The target was a type II toxin-antitoxin system HicA family toxin from Cyanophyceae.

Target sequence: MPKKIRELKAILLKAGFICEPGKGSHTKWSHPLLLGKLTLSGQDGADAKPYQEKDVTMALKTLVKRKSEEGIE

Starting minibinder sequence: QLLAPMTAASVARAVRAARRSGSPRVRRLARLMDRFGRQYAKQKARAKSSEDREAFRIYKDGFSDTYRRVFRRMVRLLEEERRERRRGRQ

This is the structural model for those sequences.
Amino acid sequence: MPKKIRELKAILLKAGFICEPGKGSHTKWSHPLLLGKLTLSGQDGADAKPYQEKDVTMALKTLVKRKSEEGIE
Amino acid sequence: QLLAPMTAASVARAVRAARRSGSPRVRRLARLMDRFGRQYAKQKARAKSSEDREAFRIYKDGFSDTYRRVFRRMVRLLEEERRERRRGRQ
């Protein structure tokens, strides 16, 4: 069962991403250790699409890798 | 020690010292600390509605863990640099 958009947002917040509002239902997500930004679209109650779940998962994996490269446990 | 409890003053002192490091890695970690601080301030300033304050609380928990780890790494590398300078002057 797909996650809700609000669940993806909570995951990003818990990982220390900062949210910036964008156009319409879009939000932009950044983290000081990451160069790129992640965009999420959709209302909080909507189901996430597979690519959105994958984007969040990949961002978290990249964050783990960056922490390891910096020697941060 | 630079690993004493993190206060605004102690963090600022350590970051200033790290900015003057000859090590590119230590200087990069100092810049990360500055970036964390700016993003924290921005997110805190946005926390006006009850929804925004809840989001800020969740963010603060994740931010605090990573922020502390970056700070501790920066300080440890700076202390290692200082120890190596003492050995190199022998």
């Amino acid at each position: 069962m797909p996650k809700k958009i609000r669940e993806l947002k909570a995951i990003l917040l818990k990982a220390g991403f900062i949210c910036e509002p964008g156009k319409g239902s879009h939000t932009k997500w950044s983290h000081p250790l990451l160069l790129g930004k992640l965009t999420l679209s959709g209302q909080d109650g909507a189901d996430a699409k597979p690519y959105q779940e994958k984007d969040v998962t990949m961002a978290l994996k990249t964050l783990v890798k960056r922490k390891s490269e910096e020697g941060i446990e | 020690q630079l690993l004493a409890p993190m206060t605004a003053a102690s963090v600022a002192r350590a970051v200033r010292a790290a900015r003057r490091s000859g090590s590119p890695r230590v200087r990069r970690l100092a810049r990360l600390m500055d970036r964390f601080g700016r993003q924290y301030a921005k997110q805190k300033a946005r926390a006006k509605s009850s929804e925004d304050r809840e989001a800020f609380r969740i963010y603060k928990d994740g931010f605090s863990d990573t922020y502390r780890r970056v700070f501790r790494r920066m300080v440890r590398l700076l202390e290692e640099e200082r120890r190596e300078r003492r050995r190199g002057r022998q």

All structures described here were computer models of the target and binder together, and every binding outcome was a prediction from them rather than a measurement.

The first variant, Q39I, was predicted to bind more weakly than the reference (the best design so far, here the starting one). In the binder's second helix, Gln39 lay against target Ile18 and Pro32, and isoleucine did likewise. Nearby, however, binder Phe36 lost target His31, while binder Lys42 lost target Ile18 and its salt bridge to Glu20. The branched, nonpolar side chain may have unsettled its neighbors.

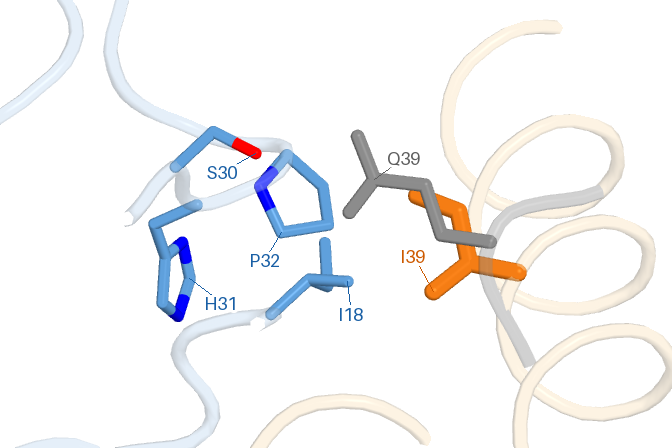
Q39I beside target Ile18, Ser30, His31 and Pro32, with the old side chain in gray, the new one in orange and target residues in blue. The close-ups each come from a single predicted structure, whose polar contacts are dashed; the discussion ignores those that don't recur across predictions.

With R69N, the modelled interaction was about as strong as before. Arg69, in the binder's third helix, had rested on target Ile72 and Glu73 and hydrogen-bonded to the Glu73 backbone. The shorter asparagine only grazed them, and binder Thr66 lost its packing against target Lys67. These contacts near the target's flexible-looking tail apparently added little. The reference was kept.

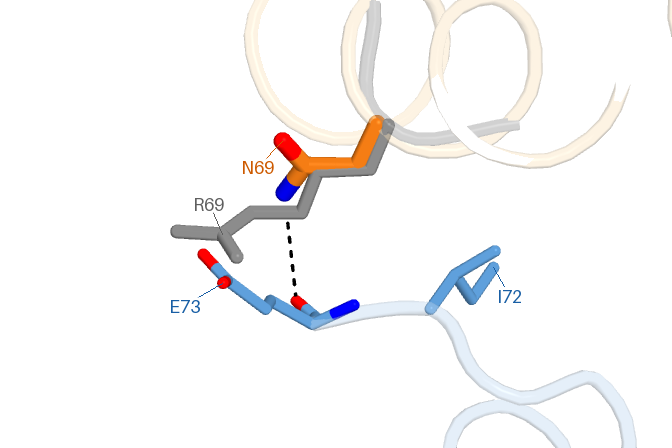
R69N with target Ile72 and Glu73.

G62D was computed to be highly unfavorable. Gly62, in the binder's third helix, had sat just within reach of target Leu13, Lys14 and Gly16. With aspartate there, the binder could not be placed reliably on the target. Glycine probably allowed a close approach that left no room for a larger, charged group.

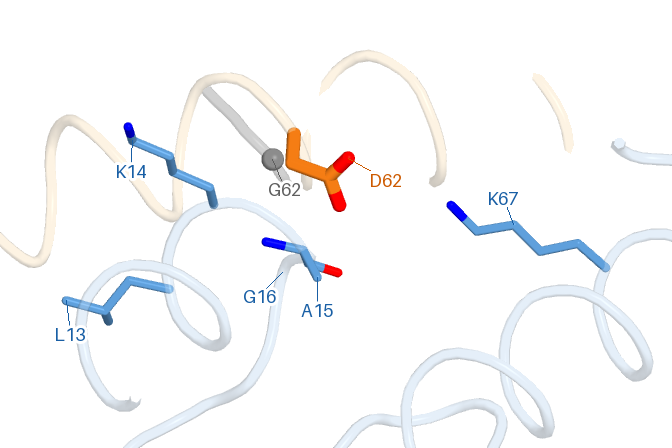
G62D near target Leu13, Lys14, Ala15, Gly16 and Lys67.

R46P was inferior to the reference by the score. Arg46, in the binder's second helix, had hydrogen-bonded to the backbone of target Cys19 and leaned on Glu20, whereas proline made no lasting contact. Binder Arg35 gained a hydrogen bond to the target Leu34 backbone, but binder Lys42 left target Ile18 and binder Thr66 left target Lys67. Proline lacks the amide hydrogen that a helix relies on, so distortion could explain such scattered effects.

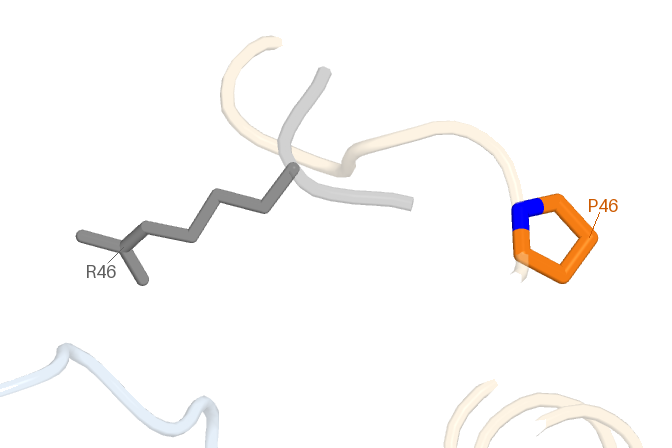
R46P, with the old binder laid onto the new pose and no target residue close enough to draw.

The change I58A weakened the modelled interaction. Ile58, in the binder's third helix, had nestled against Leu13 and Lys14 on a target helix, and alanine scarcely reached them. The likely cost was the loss of nonpolar packing against the leucine and the hydrocarbon stretch of the lysine.

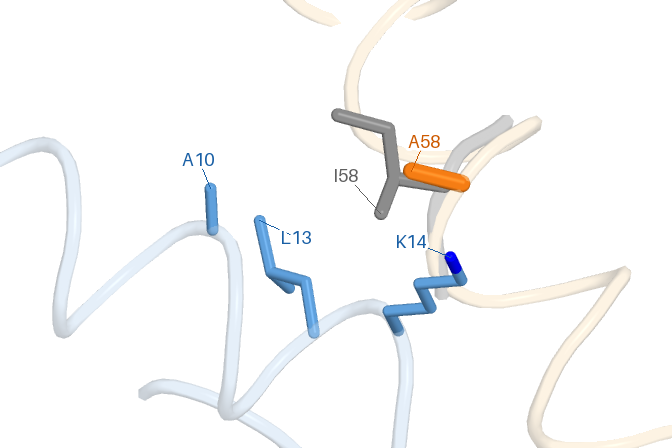
I58A facing target Ala10, Leu13 and Lys14.

Q39R was predicted to bind more weakly. Arginine kept the glutamine's contact with target Ile18 but gave up Pro32, and binder Lys42 slipped off Ile18. This part of the binder already carried Arg35, Arg38 and Lys42, so another long, positive side chain may have been hard to accommodate.

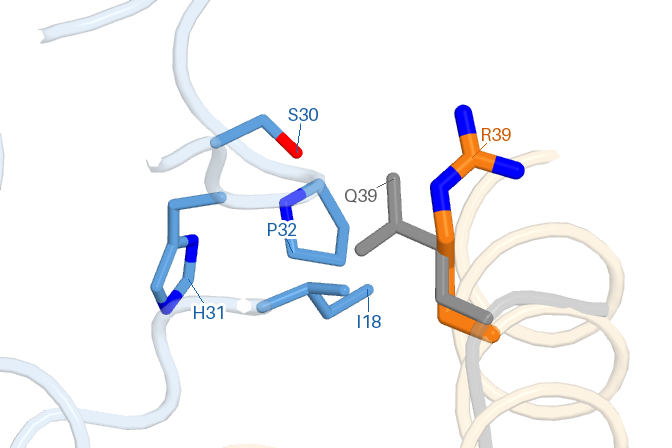
Q39R beside target Ile18, Ser30, His31 and Pro32.

For F36K, the score was far inferior to that of the reference. Phe36, in the binder's second helix, had pressed against His31 and Pro32 in a target loop, and the lysine variant gave no trustworthy model of the complex. Aromatic rings pack well against histidine and proline, while a flexible, charged lysine was probably a poor substitute in that setting.

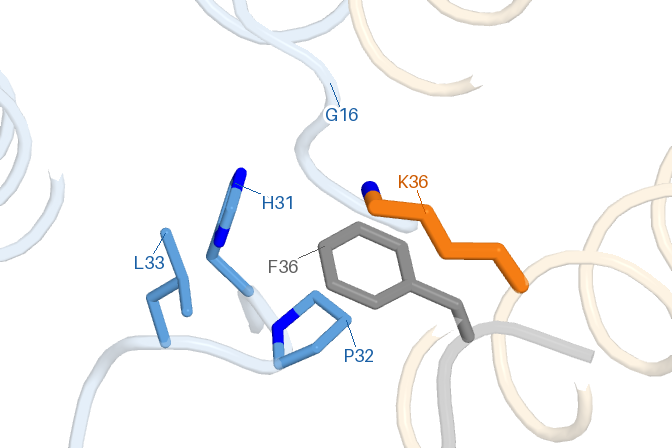
F36K near target Gly16, His31, Pro32 and Leu33.

At the same position, F36I was computed to be unfavorable. Isoleucine held on to target Pro32 but no longer met His31. Farther along the helix, binder Lys42 lost target Ile18 and its salt bridge to Glu20, and binder Arg46 came away from Glu20. Taken with the lysine result, this suggested that nonpolar character helped, but that the ring's size and flat shape mattered too.

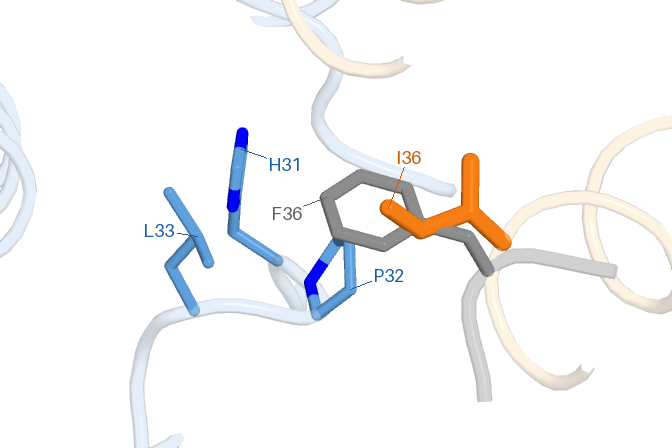
F36I with target His31, Pro32 and Leu33.

R35W made the modelled interaction much weaker. Binder Arg35 had lain along target Pro32 and donated a hydrogen bond to its backbone. With tryptophan, the binder's placement became too uncertain to read contacts from. A rigid, bulky ring presumably could not reproduce the slender arginine's combination of packing and hydrogen bonding.

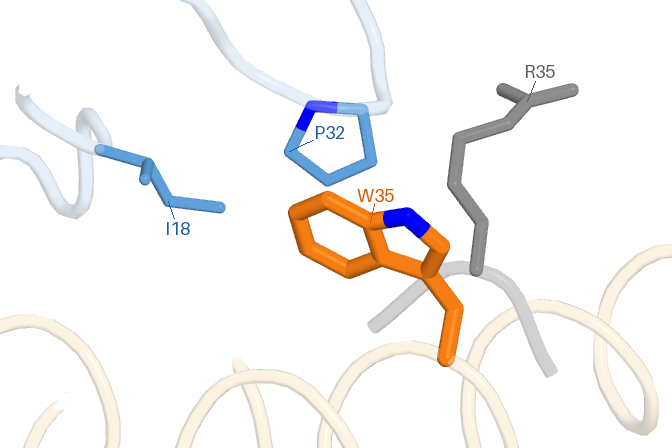
R35W near target Ile18 and Pro32.

R46M left predicted binding essentially unchanged, so the reference stayed. Methionine gave up the arginine's contacts with target Cys19 and Glu20 and settled against Ile18. Binder Gln43 took over the hydrogen bond to the Cys19 backbone, and binder Lys42 packed against Glu20. Elsewhere, binder Arg69 traded its backbone hydrogen bond to target Glu73 for a salt bridge, and binder Arg73 lost its bond to the target Glu70 backbone. Set beside proline, methionine suggested that position 46 could do without a charge if the residue suited a helix.

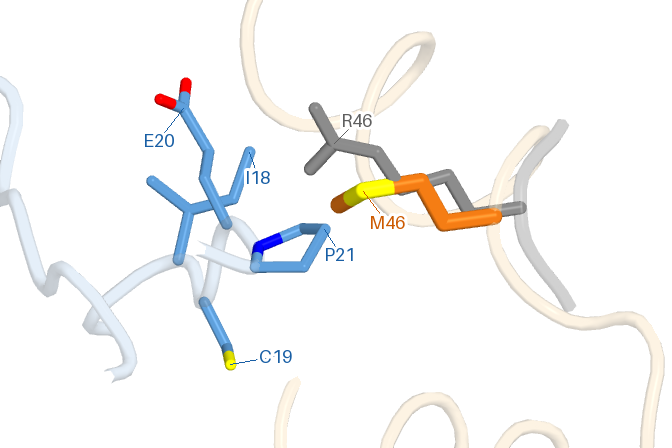
R46M alongside target Ile18, Cys19, Glu20 and Pro21.

V70Y was predicted to bind more weakly. Val70, in the binder's third helix, had touched target Ile72, and tyrosine extended this to Leu33 and Glu70. Meanwhile, binder Thr66 lost its hydrogen bond and packing with target Lys67, and binder Arg73 left target Gly71. The large ring seemed to gain its contacts by displacing those of its neighbors.

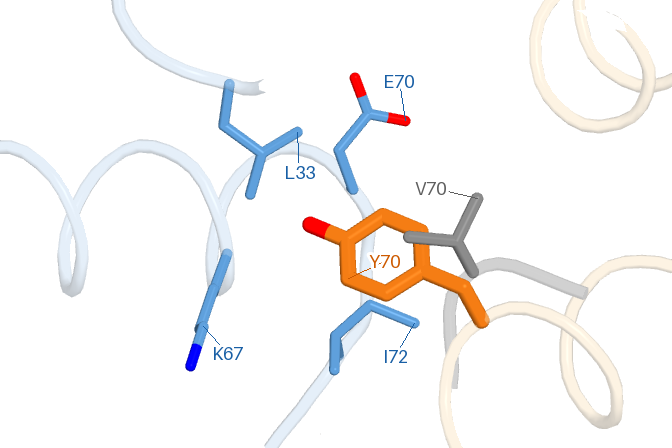
V70Y among target Leu33, Lys67, Glu70 and Ile72.

Q39D was far superior by the score and became the new reference. Aspartate stayed against target Ile18 but lost the glutamine's contact with Pro32, and binder Arg46 stopped packing against target Glu20. The contacts did not explain the gain. One possibility was that a short, negative side chain steadied the surrounding positive residues of its own helix, which neither isoleucine nor arginine could do.

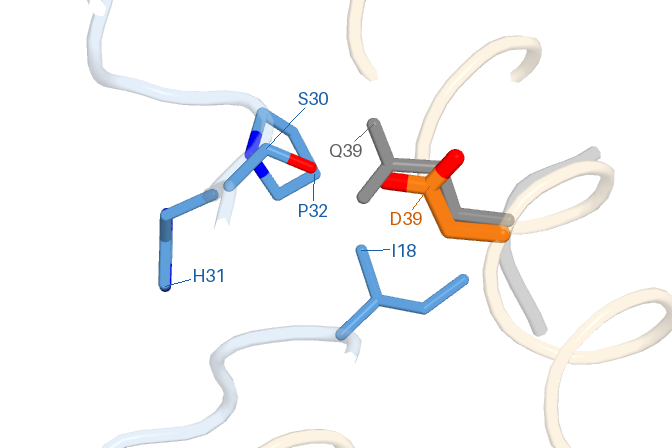
Q39D beside target Ile18, Ser30, His31 and Pro32.

On this new background, I58F was computed to be unfavorable. Phenylalanine kept the isoleucine's contacts with target Leu13 and Lys14 and also reached Ala10, while the distant binder Arg73 lost target Gly71. Since alanine had also fared poorly, the site appeared to prefer an intermediate size, with a ring perhaps shifting how the helix lay.

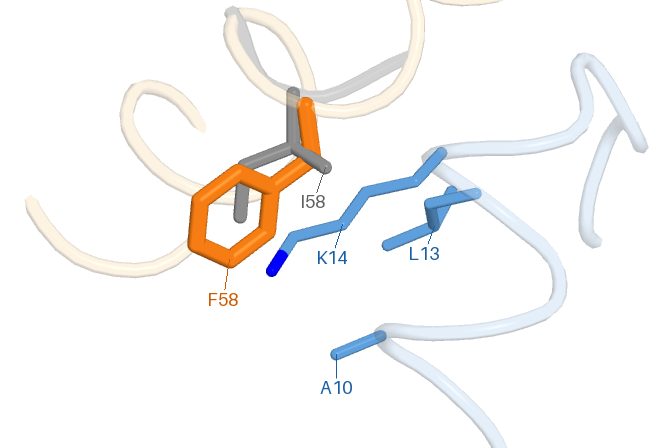
I58F facing target Ala10, Leu13 and Lys14.

With T66D, the modelled interaction got stronger, and this variant, which retained Q39D, became the reference. Binder Thr66 had hydrogen-bonded to target Lys67 and packed against it. Aspartate instead formed a salt bridge with Lys67 and a hydrogen bond to target His31, while binder Asp39 came into contact with target Pro32. The carboxylate probably helped by pairing with the lysine's charge while also engaging the histidine's loop.

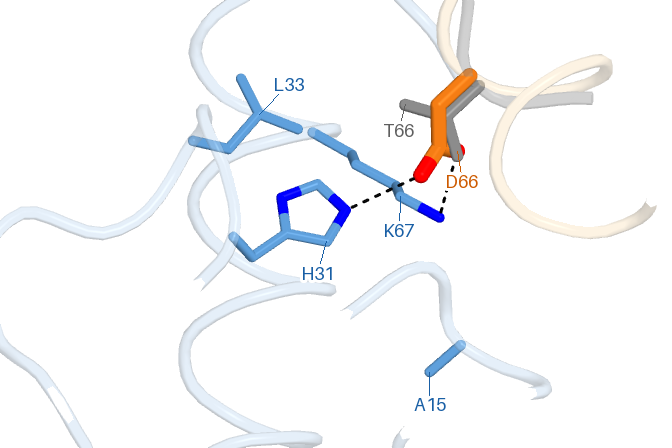
T66D with target Ala15, His31, Leu33 and Lys67.

L32I scored about level with the reference and was not carried forward. At this position in the binder's second helix, leucine and isoleucine alike rested against target Pro32 and Leu33. Binder Asp39 lost target Pro32, and binder Arg28 came near the similarly charged target Arg66, with no evident net cost. Either aliphatic shape seemed adequate for this nonpolar patch.

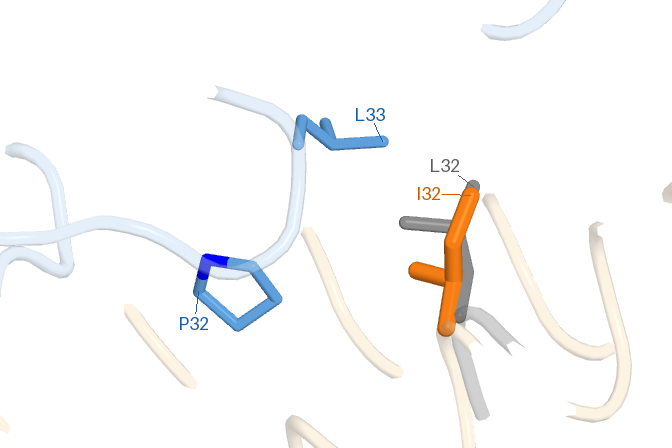
L32I next to target Pro32 and Leu33.

Y59E was predicted to bind far more weakly. Tyr59, in the binder's third helix, had covered target Gly16, Phe17 and Ile18, and glutamate kept no persistent contact with the target. Binder Arg69 also moved near the positive target Lys67, although binder Glu51 moved away from the negative target Asp44. Removing a broad ring from this largely nonpolar surface, and leaving a charge in its place, was the likely cause.

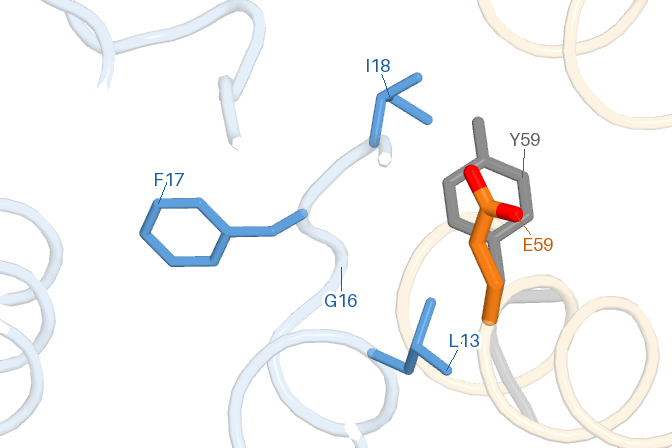
Y59E near target Leu13, Gly16, Phe17 and Ile18.

D61E was computed to be roughly neutral, and the reference was retained. Neither aspartate nor glutamate at this position in the binder's third helix engaged the target consistently, and the only contact lost was between binder Asp39 and target Pro32. That was consistent with a conservative change outside the contact surface.

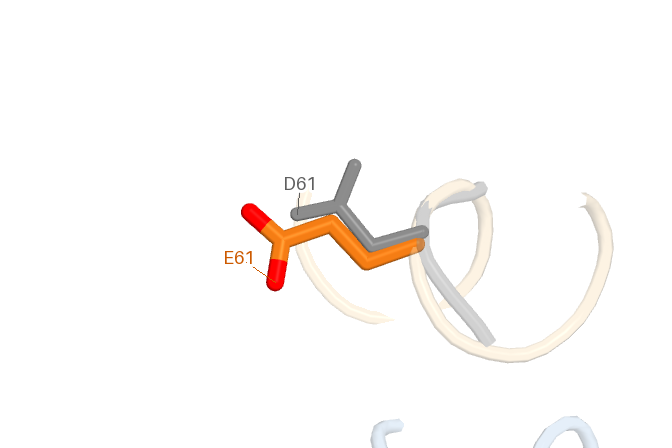
D61E, with no target residue close enough to draw.

For I58L, predicted binding was much the same, and the change was not adopted. Leucine maintained contact with target Leu13 and Lys14 and added Ala10, while binder Asp39 lost target Pro32 and binder Gln43 lost its hydrogen bond to the target Cys19 backbone. Phenylalanine had also reached Ala10 without benefit, so a medium-sized aliphatic side chain seemed more important than extra reach.

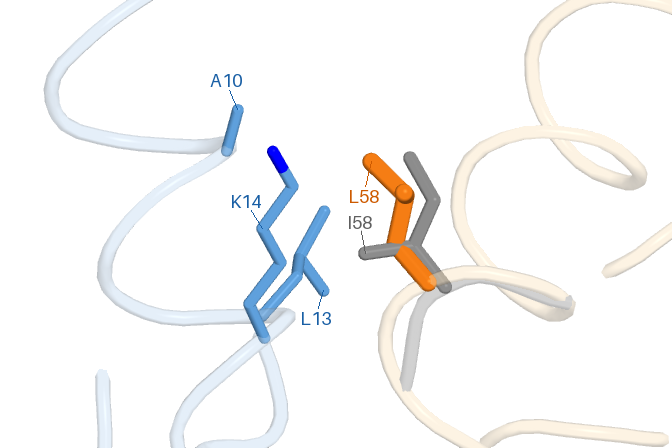
I58L facing target Ala10, Leu13 and Lys14.

The best design overall was Q39D+T66D. It was far superior to the starting design by the score, and its interface was modelled with confidence.

Final sequence: QLLAPMTAASVARAVRAARRSGSPRVRRLARLMDRFGRDYAKQKARAKSSEDREAFRIYKDGFSDDYRRVFRRMVRLLEEERRERRRGRQ

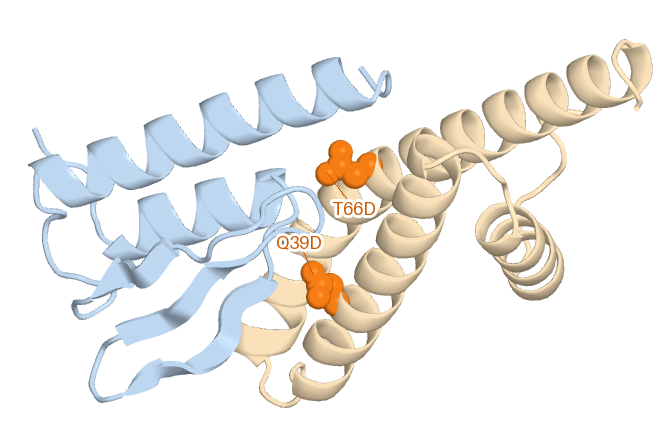
The whole final complex, with the target in pale blue, the binder in pale orange and the side chains that differ from the start as orange spheres.

The predictions favored a binder whose second and third helices fitted closely against the target's Leu13 to Glu20 stretch and its His31 to Leu33 loop. The binder positions that appeared to carry this interface were Phe36, an aromatic ring against target His31 and Pro32; Tyr59, a broad ring over target Gly16 to Ile18; and Arg35, hydrogen-bonding to the target Pro32 backbone. Binder position 62 did far better as glycine than as aspartate, and isoleucine or leucine suited both position 58, against target Leu13 and Lys14, and position 32, against target Pro32 and Leu33. The computed gains came from aspartate at binder position 39, for reasons that remained uncertain, and at position 66, where it met target Lys67 and His31. Binder positions 46, 61 and 69 tolerated methionine, glutamate and asparagine, respectively.

The predictions argued against lysine or isoleucine at binder position 36, acidic residues at 59 or 62, large rings at 35, 58 or 70, alanine at 58, isoleucine or arginine at 39, and proline at 46. Across these variants, they favored side chains matched to each site in size and charge over those that merely touched more of the target.